Target, an Lrp/AsnC ligand binding domain-containing protein from a Chloroflexota bacterium: MATKAYVLLTTEPAKTKAIIAKMTKVPGVREANEVLGPYDVVLELEIERLEEMTDILRKSIRPVDGVLSTLTCVTMKPV

Starting antibody Fv, heavy (HC) and light (LC) variable domains: VH: QVQLQQSGTELKKPGASVKISCKATGYTFTKYVMEWIKQRPGHGLEWIGEIRPINGKTNYNENFKGKATFTANTSSNTVYMQLSSLTSEDSAVYYCARLEGPFTLGYWGQGTLVTVSA VL: DIVMTQSQKFMSTSVGDRVSVTCKASQNIGNYLAWYQEKPGQSPKTLIYSAKDRASGVPDRFTGSASGTDFTLTITNVQSEDLAEYFCQQHYGDYSTFGGGTKLEIK

Folding the sequences together gives this model.
């Protein structure tokens, strides 16, 4: 059962492009887009189980150099 | 349970092309980047590049641009690598391997031997 | 280009010994370093990811360490099944590179 999630990142300004390049390689990330607004990058993910979000965030997203904060939004309705 | 099954041994003449397949089972195919690696005796392992199956986007080692072309078929859960204009330097074992979240190759295919000889 | 150098191509050791395989990066790569074991007739398998973290099922006698651009895979209490070639790989940059490999022979 697949669920869509969004992860909003704030990033160091000089590193946003490199962060996007890394994020496109993270398992489950469908898109990584630079955006205007209070956040710098929006990730669109497809996850199969909610517990994998913790693992993805800890091992694959937050450790990337220049990622300052994350906010995770899990959709109420799968695709 | 994750398995990457590659196509069999290829014997080719210089100037020909070859297309190697890597069929993925046991996971959601479009979730992971797939990388291709070349192994020649005396040259170690060389990263050829990678493909994102979800959208077909590729990234190639500069040394393999024009030599290697990756495609993915999401209906059959298979990635392909085509090697063009074969020379003896293309004789190698080629691996597909799945890129994991912490940026390591966690699952490898069994390898495909390509031999190029006159 | 990020060059990964494994200066020793061959190492010989005995069961029960301690051996260290080294890998040097040509620039800072953070912790984006993995170690692989390739046994004769088998595909490579991950031993260490993120420079220091053991992959699932890997015995604790395999440890990874890092100091600046110098990376080390240490095998303690070497076993006969550790006969293999060991490779490092970086995933820091836009494209990846491998070290040249180190063949470990066991007497």
């Amino acid at each position: 059962m697949a669920t869509k999630a969004y992860v909003l990142l704030t990033t160091e300004p000089a590193k946003t492009k490199a962060i996007i390049a890394k994020m496109t390689k993270v398992p489950g990330v469908r898109e990584a887009n630079e955006v205007l607004g209070p956040y710098d990058v929006v990730l669109e993910l497809e996850i199969e189980r909610l517990e994998e979000m913790t693992d993805i965030l800890r091992k694959s997203i937050r450790p990337v150099d220049g990622v300052l904060s994350t906010l995770t939004c899990v959709t109420m309705k799968p695709v | 349970q994750v398995q990457l099954q590659q196509s069999g041994t290829e014997l080719k003449k210089p100037g020909a092309s070859v297309k190697i397949s890597c069929k993925a089972t046991g996971y959601t195919f479009t979730k992971y980047v797939m990388e291709w690696i070349k192994q020649r005796p005396g040259h170690g392992l060389e990263w050829i590049g990678e493909i994102r199956p979800i959208n077909g986007k590729t990234n190639y080692n500069e040394n393999f641009k024009g030599k290697a072309t990756f495609t993915a078929n999401t209906s059959s859960n298979t990635v392909y690598m085509q090697l063009s204009s074969l020379t003896s330097e293309d004789s190698a074992v080629y691996y597909c391997a799945r890129l994991e979240g912490p940026f390591t190759l966690g699952y490898w295919g069994q390898g495909t031997l390509v031999t190029v000889s006159a | 280009d990020i060059v990964m150098t494994q200066s020793q191509k061959f190492m010989s050791t005995s069961v029960g010994d301690r051996v260290s395989v080294t890998c040097k990066a040509s620039q800072n790569i953070g912790n984006y370093l993995a170690w692989y074991q390739e046994k004769p007739g088998q595909s490579p398998k991950t031993l260490i990811y993120s420079a220091k973290d053991r992959a699932s099922g890997v015995p604790d006698r395999f440890t990874g360490s890092a100091s600046g651009t110098d990376f080390t895979l240490t095998i303690t209490n070497v076993q006969s099944e550790d006969l293999a070639e060991y490779f490092c790989q970086q995933h820091y940059g836009d494209y990846s590179t491998f070290g040249g490999g180190t063949k470990l022979e066991i007497k």

The site centered on target residues K22 to R30, flanked by the acidic E48 and E52 and the stretch from K59 to D65. Numbering is sequential along each chain, and residues without an HC or LC label belong to the target. All complexes were modeled, so the contacts and outcomes are predictions rather than measurements. Each mutant was compared with the parent sequence, the best design up to that point, and replaced it only where stated.

HC Y32L+V33L+L99R changed a tyrosine resting on target P27 and two aliphatic residues against K25. It was predicted to bind worse. The replacements kept those contacts, but HC F103 left K22 and LC D94 lost its backbone hydrogen bond to K25. Placing an arginine beside that lysine may have been unfavorable.

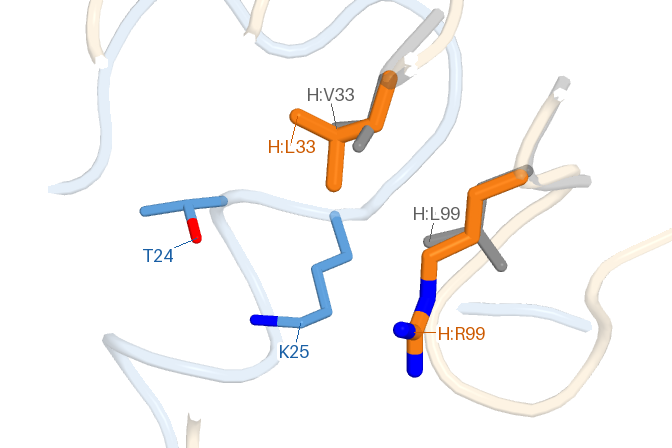
HC L99R and HC V33L near target T24 and K25, with old side chains gray, new ones orange and target residues blue. In every panel, a dashed line is a polar contact in that particular model; the discussion ignores those that don't recur across predictions.

HC I54Y + LC Y92Q replaced an isoleucine against target R30 and a tyrosine grazing K22. Predicted affinity rose, and this became the parent sequence. HC Y54 stayed on R30, while the backbones of LC Q92 and HC T30 hydrogen-bonded to K22 and R30, respectively. HC K31 gained a salt bridge to E48, and HC F103 reached K25. An aromatic ring plausibly suits arginine's flat charged group, though neither mutation was tested alone.

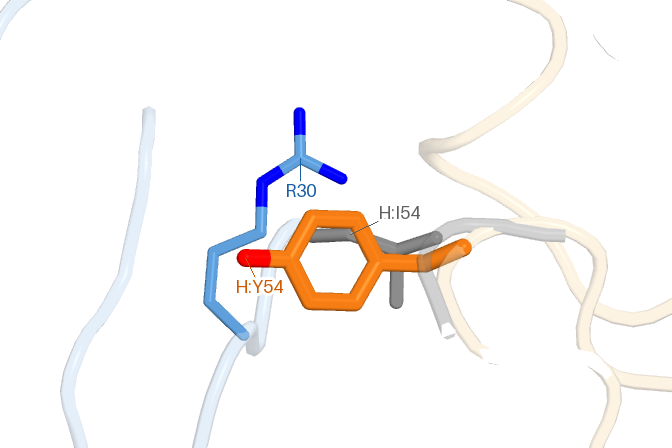
HC I54Y beside target R30.

In HC L99F+F103V + LC Y32E, the original leucine touched target K25, the phenylalanine spanned K22, K25 and V26, and the tyrosine lay on K22. The mutant ranked far lower. HC F99 still met K25 and LC E32 formed a salt bridge with K22, but HC V103 made no lasting contact. The new charge pairing apparently could not offset the lost packing and several lost backbone hydrogen bonds.

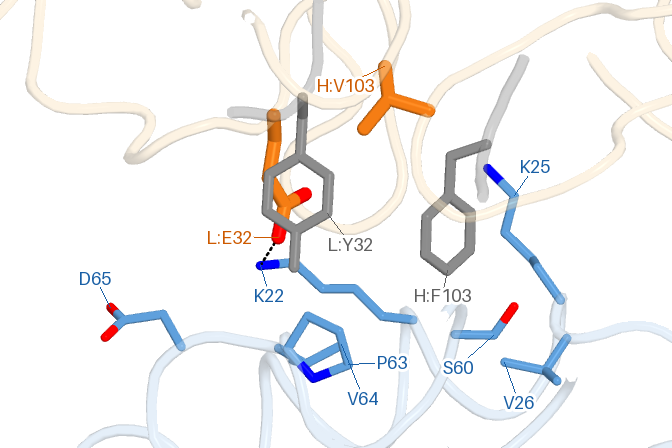
LC Y32E and HC F103V with target K22, K25, V26, S60 and P63 to D65.

HC R52W+F103L altered the same phenylalanine and an arginine that hydrogen-bonded to the target backbone at T24 and V29. The pair was predicted to be tolerated. HC W52 kept the T24 bond and leaned on K25, while HC L103 still reached K22 and K25. Leucine, longer than valine, seemed large enough to stand in for the ring.

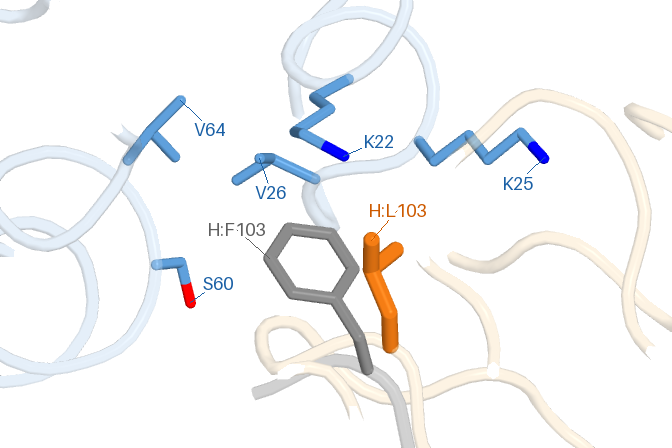
HC F103L among target K22, K25, V26, S60 and V64.

HC T30N+F103S paired another substitution of that phenylalanine with one at a threonine whose backbone bonded to target R30. Predicted affinity fell sharply. Neither new residue held a steady contact, and HC K31 lost its salt bridge to E48. Serine, like valine, was probably too small to fill the space beside K22 and K25, although the asparagine may have contributed.

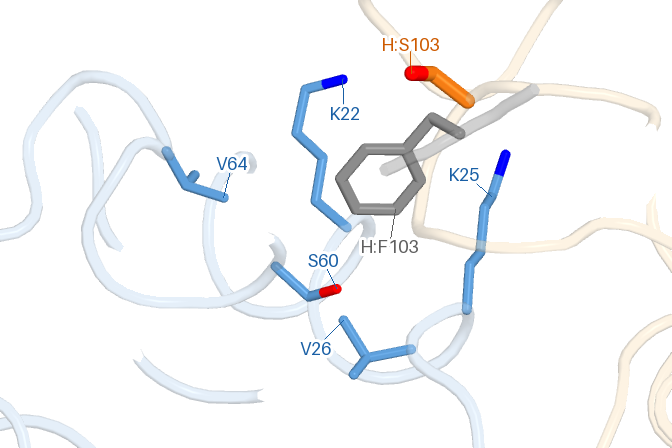
HC F103S among target K22, K25, V26, S60 and V64.

HC Y54L+E100D+P102A + LC Y49K changed the tyrosine on target R30, two CDR-H3 residues skimming P27, K59 and S60, and a framework tyrosine hydrogen-bonded to K59. The ranking hardly moved. HC L54 still lay against R30, the CDR-H3 contacts stayed faint, and LC K49 lost touch with the target, suggesting that the K59 bond was dispensable.

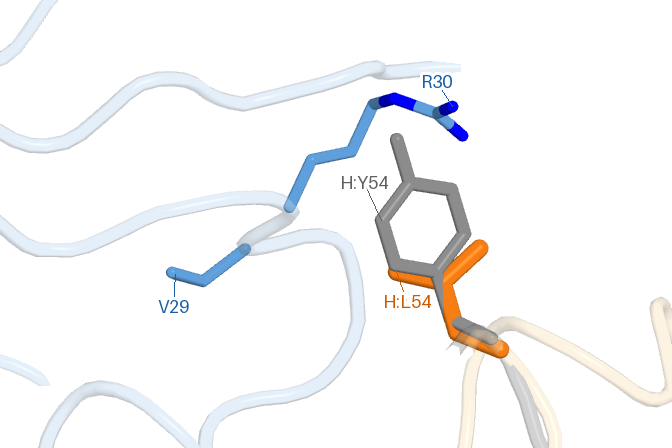
HC Y54L near target V29 and R30.

HC K31I+K57M + LC Y49A replaced a lysine on target P27 and G28 that formed salt bridges to E48 and E52, another lysine with no stable contact, and the tyrosine bonded to K59. Predicted binding was essentially unchanged. HC I31 kept the backbone hydrogen bond with G28 and nestled against P27, I47 and E48, while the other two stayed clear of the target. The new packing may have compensated for the salt bridges.

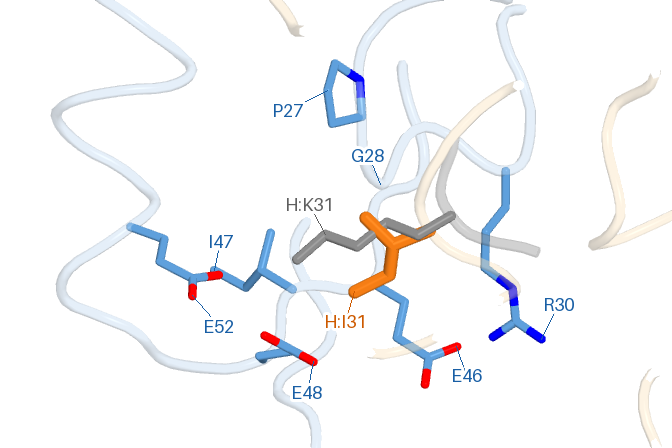
HC K31I with target P27, G28, I47, E48 and E52.

In HC T28L+K57H + LC Y32F+H91S, the threonine had hydrogen-bonded to target E48 and the lysine had no steady partner. Both LC residues had contacted K22, with the histidine also touching K25. The set was predicted to be advantageous and became the parent sequence. HC L28 rested on E48, LC S91 kept the backbone bond to K22, and LC F32 now covered P63 and V64 as well as K22. HC F103 also reached S60. Broader nonpolar contact is a likely explanation, but no single mutation can be credited.

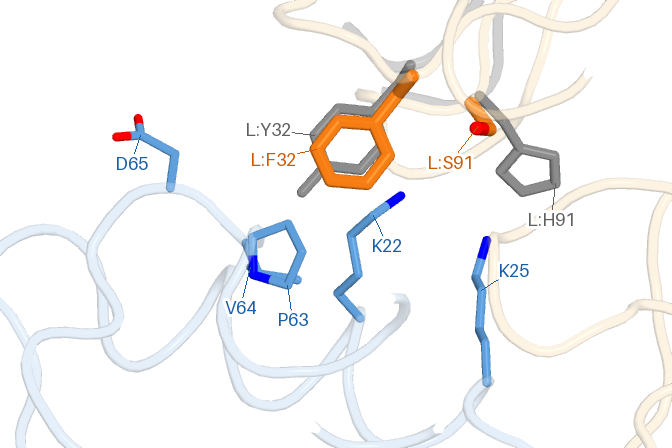
LC Y32F and LC H91S with target K22, K25 and P63 to D65.

HC E100W+P102I + LC S91G enlarged the two residues skimming target P27, K59 and S60 and removed the side chain of the serine backbone-bonded to K22. It was predicted to be severely damaging. HC I102 pressed against K25, V26 and S60, while HC F103 lost both K22 and K25. HC W100 still only brushed P27, and LC G91 kept its bond. The isoleucine may have crowded the phenylalanine out of place.

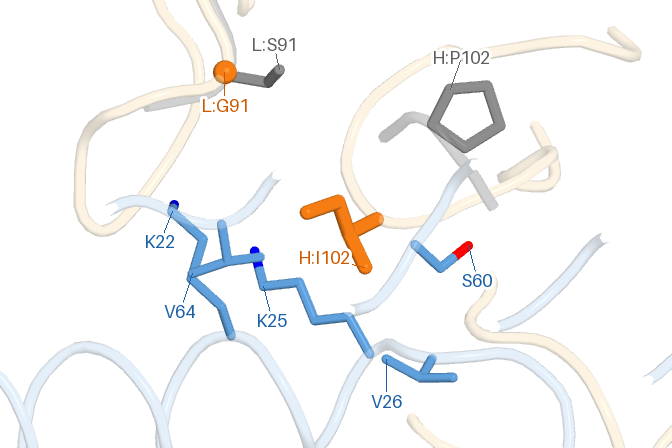
HC P102I and LC S91G near target K22, K25, V26, S60 and V64, with the old binder overlaid on the new pose.

HC L28T+Y54L+G101A changed the residues lying on target E48 and R30, plus a glycine whose backbone bonded to S60. It ranked level with the parent sequence. HC T28 made no steady contact, HC L54 stayed on R30, and HC A101 traded the S60 bond for contact with P27. These exchanges were presumably small or offset one another.

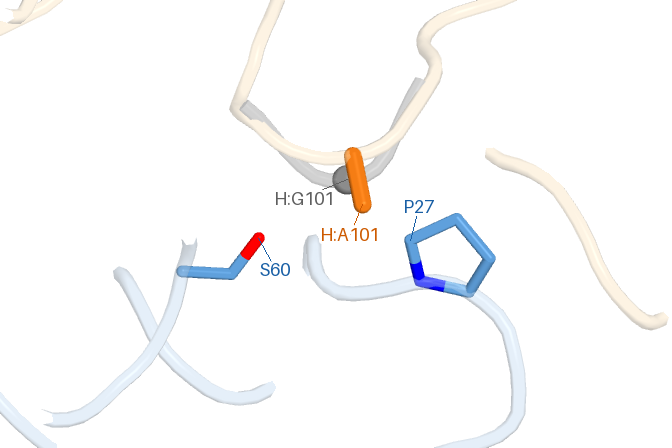
HC G101A with target P27 and S60.

HC Y54K + LC Y49H replaced the tyrosines that contacted target R30 and K59. Predicted affinity fell. HC K54 put a positive charge close to R30, HC K31 lost its hold on G28, and LC H49 only grazed K59. Charge repulsion is the likelier cause, since other mutants had shed the K59 bond without an evident penalty.

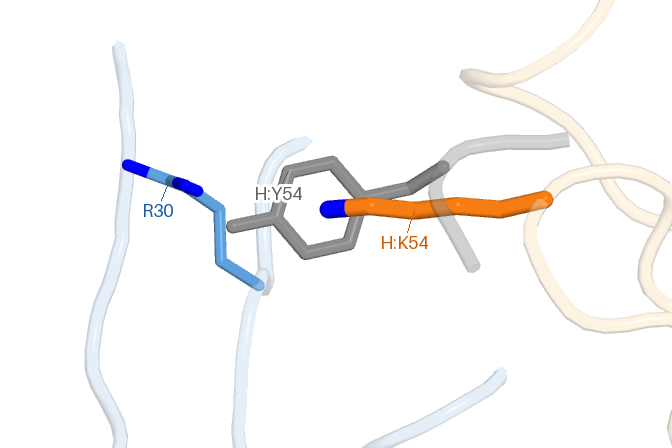
HC Y54K beside target R30.

HC L28T + LC Q92Y restored two starting residues, replacing a leucine on target E48 and a glutamine lightly touching K22 and D65. The reversions were predicted to be tolerated. HC T28 hydrogen-bonded to E48, and LC Y92 bonded to both K22 and D65. Either residue therefore seemed workable at each position.

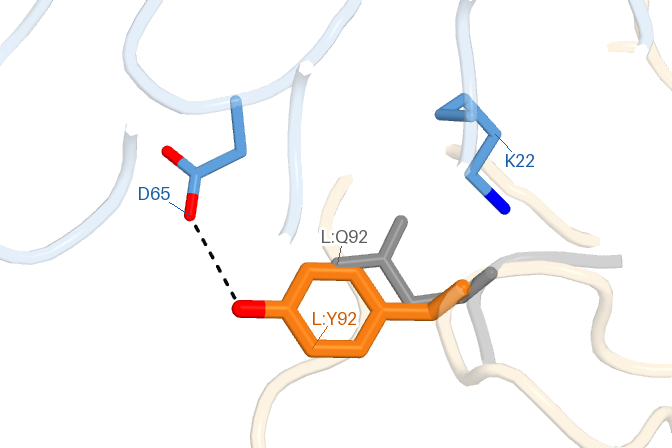
LC Q92Y with target K22 and D65.

HC F103Y + LC Y49F added a hydroxyl to the ring lying among target K22, K25, V26, S60 and V64, and removed one from the tyrosine bonded to K59. Predicted affinity held steady. HC Y103 kept all that packing and added a hydrogen bond to the S60 backbone, while LC F49 scarcely met K59. Filling the space appeared to matter more than the hydroxyl.

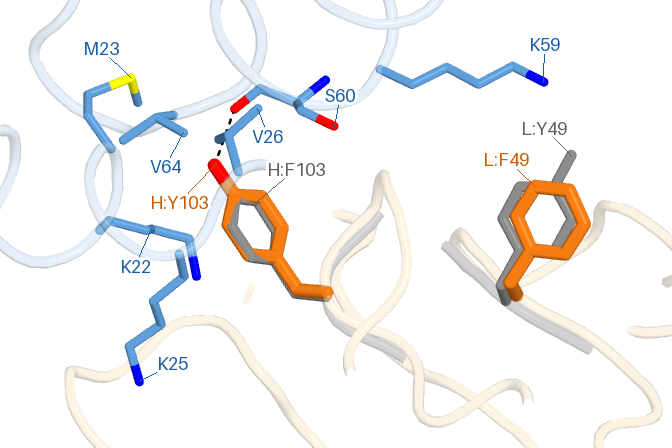
HC F103Y and LC Y49F with target K22, K25, V26, K59, S60 and V64.

LC S91N+G93Q changed the serine backbone-bonded to target K22 and a glycine at the fringe of K22 and K25. The mutant ranked about the same. Both replacements reproduced the old contacts, and LC Q92 gained a backbone bond to K22. This loop worked mainly through its backbone, which may explain why it accepted these side chains.

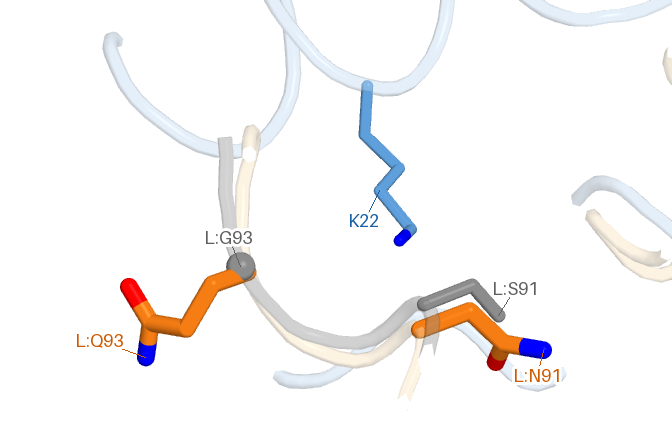
LC S91N and LC G93Q near target K22.

HC G101A+P102A + LC G30R replaced the glycine bonded to target S60, the proline brushing K59 and S60, and a CDR-L1 glycine with no stable contact. It was predicted to bind better and became the parent sequence. Both alanines touched K59, and HC A101 also met P27. LC R30 formed a salt bridge with D65 and a hydrogen bond to the P63 backbone. Each alanine had appeared in a neutral mutant, which points to the arginine, although the two alanines together may also have helped.

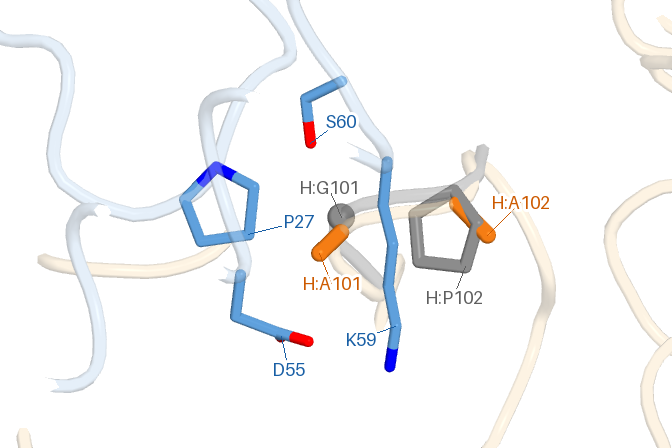
HC G101A and HC P102A with target P27, D55, K59 and S60.

HC K31H+Y32V+E50Q changed the lysine paired with target E48 and E52, the tyrosine on P27, and the glutamate paired with K25. It was predicted to bind far worse. HC H31 kept the G28 bond but shifted to R30 and E46, HC V32 lost contact, and HC Q50 touched K25 without a salt bridge. Since an earlier mutant had tolerated losing the salt bridges of HC K31, reduced packing on P27 and the lost charge pair at K25 are the stronger suspects.

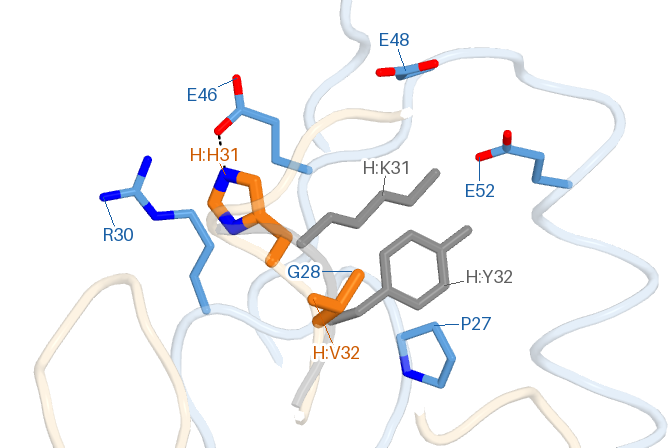
HC K31H and HC Y32V with target P27, G28, R30, E46, E48 and E52.

The best design carried HC T28L+I54Y+K57H+G101A+P102A and LC G30R+Y32F+H91S+Y92Q. It ranked far higher than the starting antibody, and its interface was modeled with confidence.

Final sequence: VH: QVQLQQSGTELKKPGASVKISCKATGYLFTKYVMEWIKQRPGHGLEWIGEIRPYNGHTNYNENFKGKATFTANTSSNTVYMQLSSLTSEDSAVYYCARLEAAFTLGYWGQGTLVTVSA VL: DIVMTQSQKFMSTSVGDRVSVTCKASQNIRNFLAWYQEKPGQSPKTLIYSAKDRASGVPDRFTGSASGTDFTLTITNVQSEDLAEYFCQQSQGDYSTFGGGTKLEIK

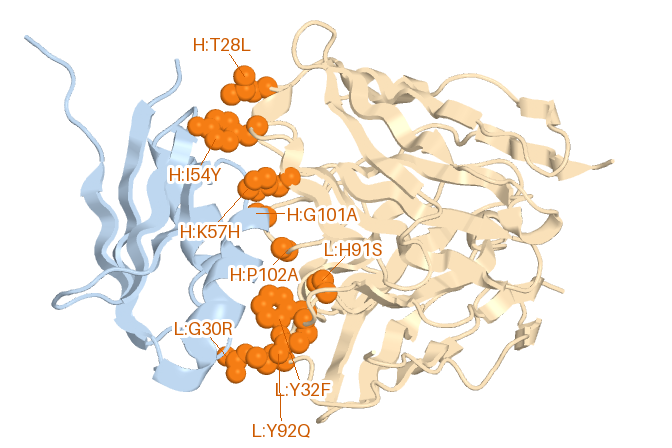
The whole final complex, with the target pale blue, the binder pale orange and side chains that differ from the start as orange spheres.

The predictions favor a binder that surrounds target K22 and K25. That means a large, mostly nonpolar side chain at HC 103 (phenylalanine, tyrosine or leucine) and backbone hydrogen bonds from CDR-L3. The best design also kept aliphatic residues at HC 33 and HC 99 and a glutamate at HC 50, all facing K25. Toward one edge of the site, the models favor packing on P27 from HC 31 and HC Y32, a backbone bond to G28, and tyrosine or leucine at HC 54 against R30. Toward the other, they favor phenylalanine at LC 32 over P63 and V64, arginine at LC 30 beside D65, and small residues at HC 101 and HC 102. HC 28, HC 57 and LC 49 appeared permissive.

Because mutations always came in groups, the features to avoid are inferred: a short side chain at HC 103, added bulk in CDR-H3 that displaces it, positive charge at HC 54 or HC 99, and weakening the P27 packing together with the K25 salt bridge.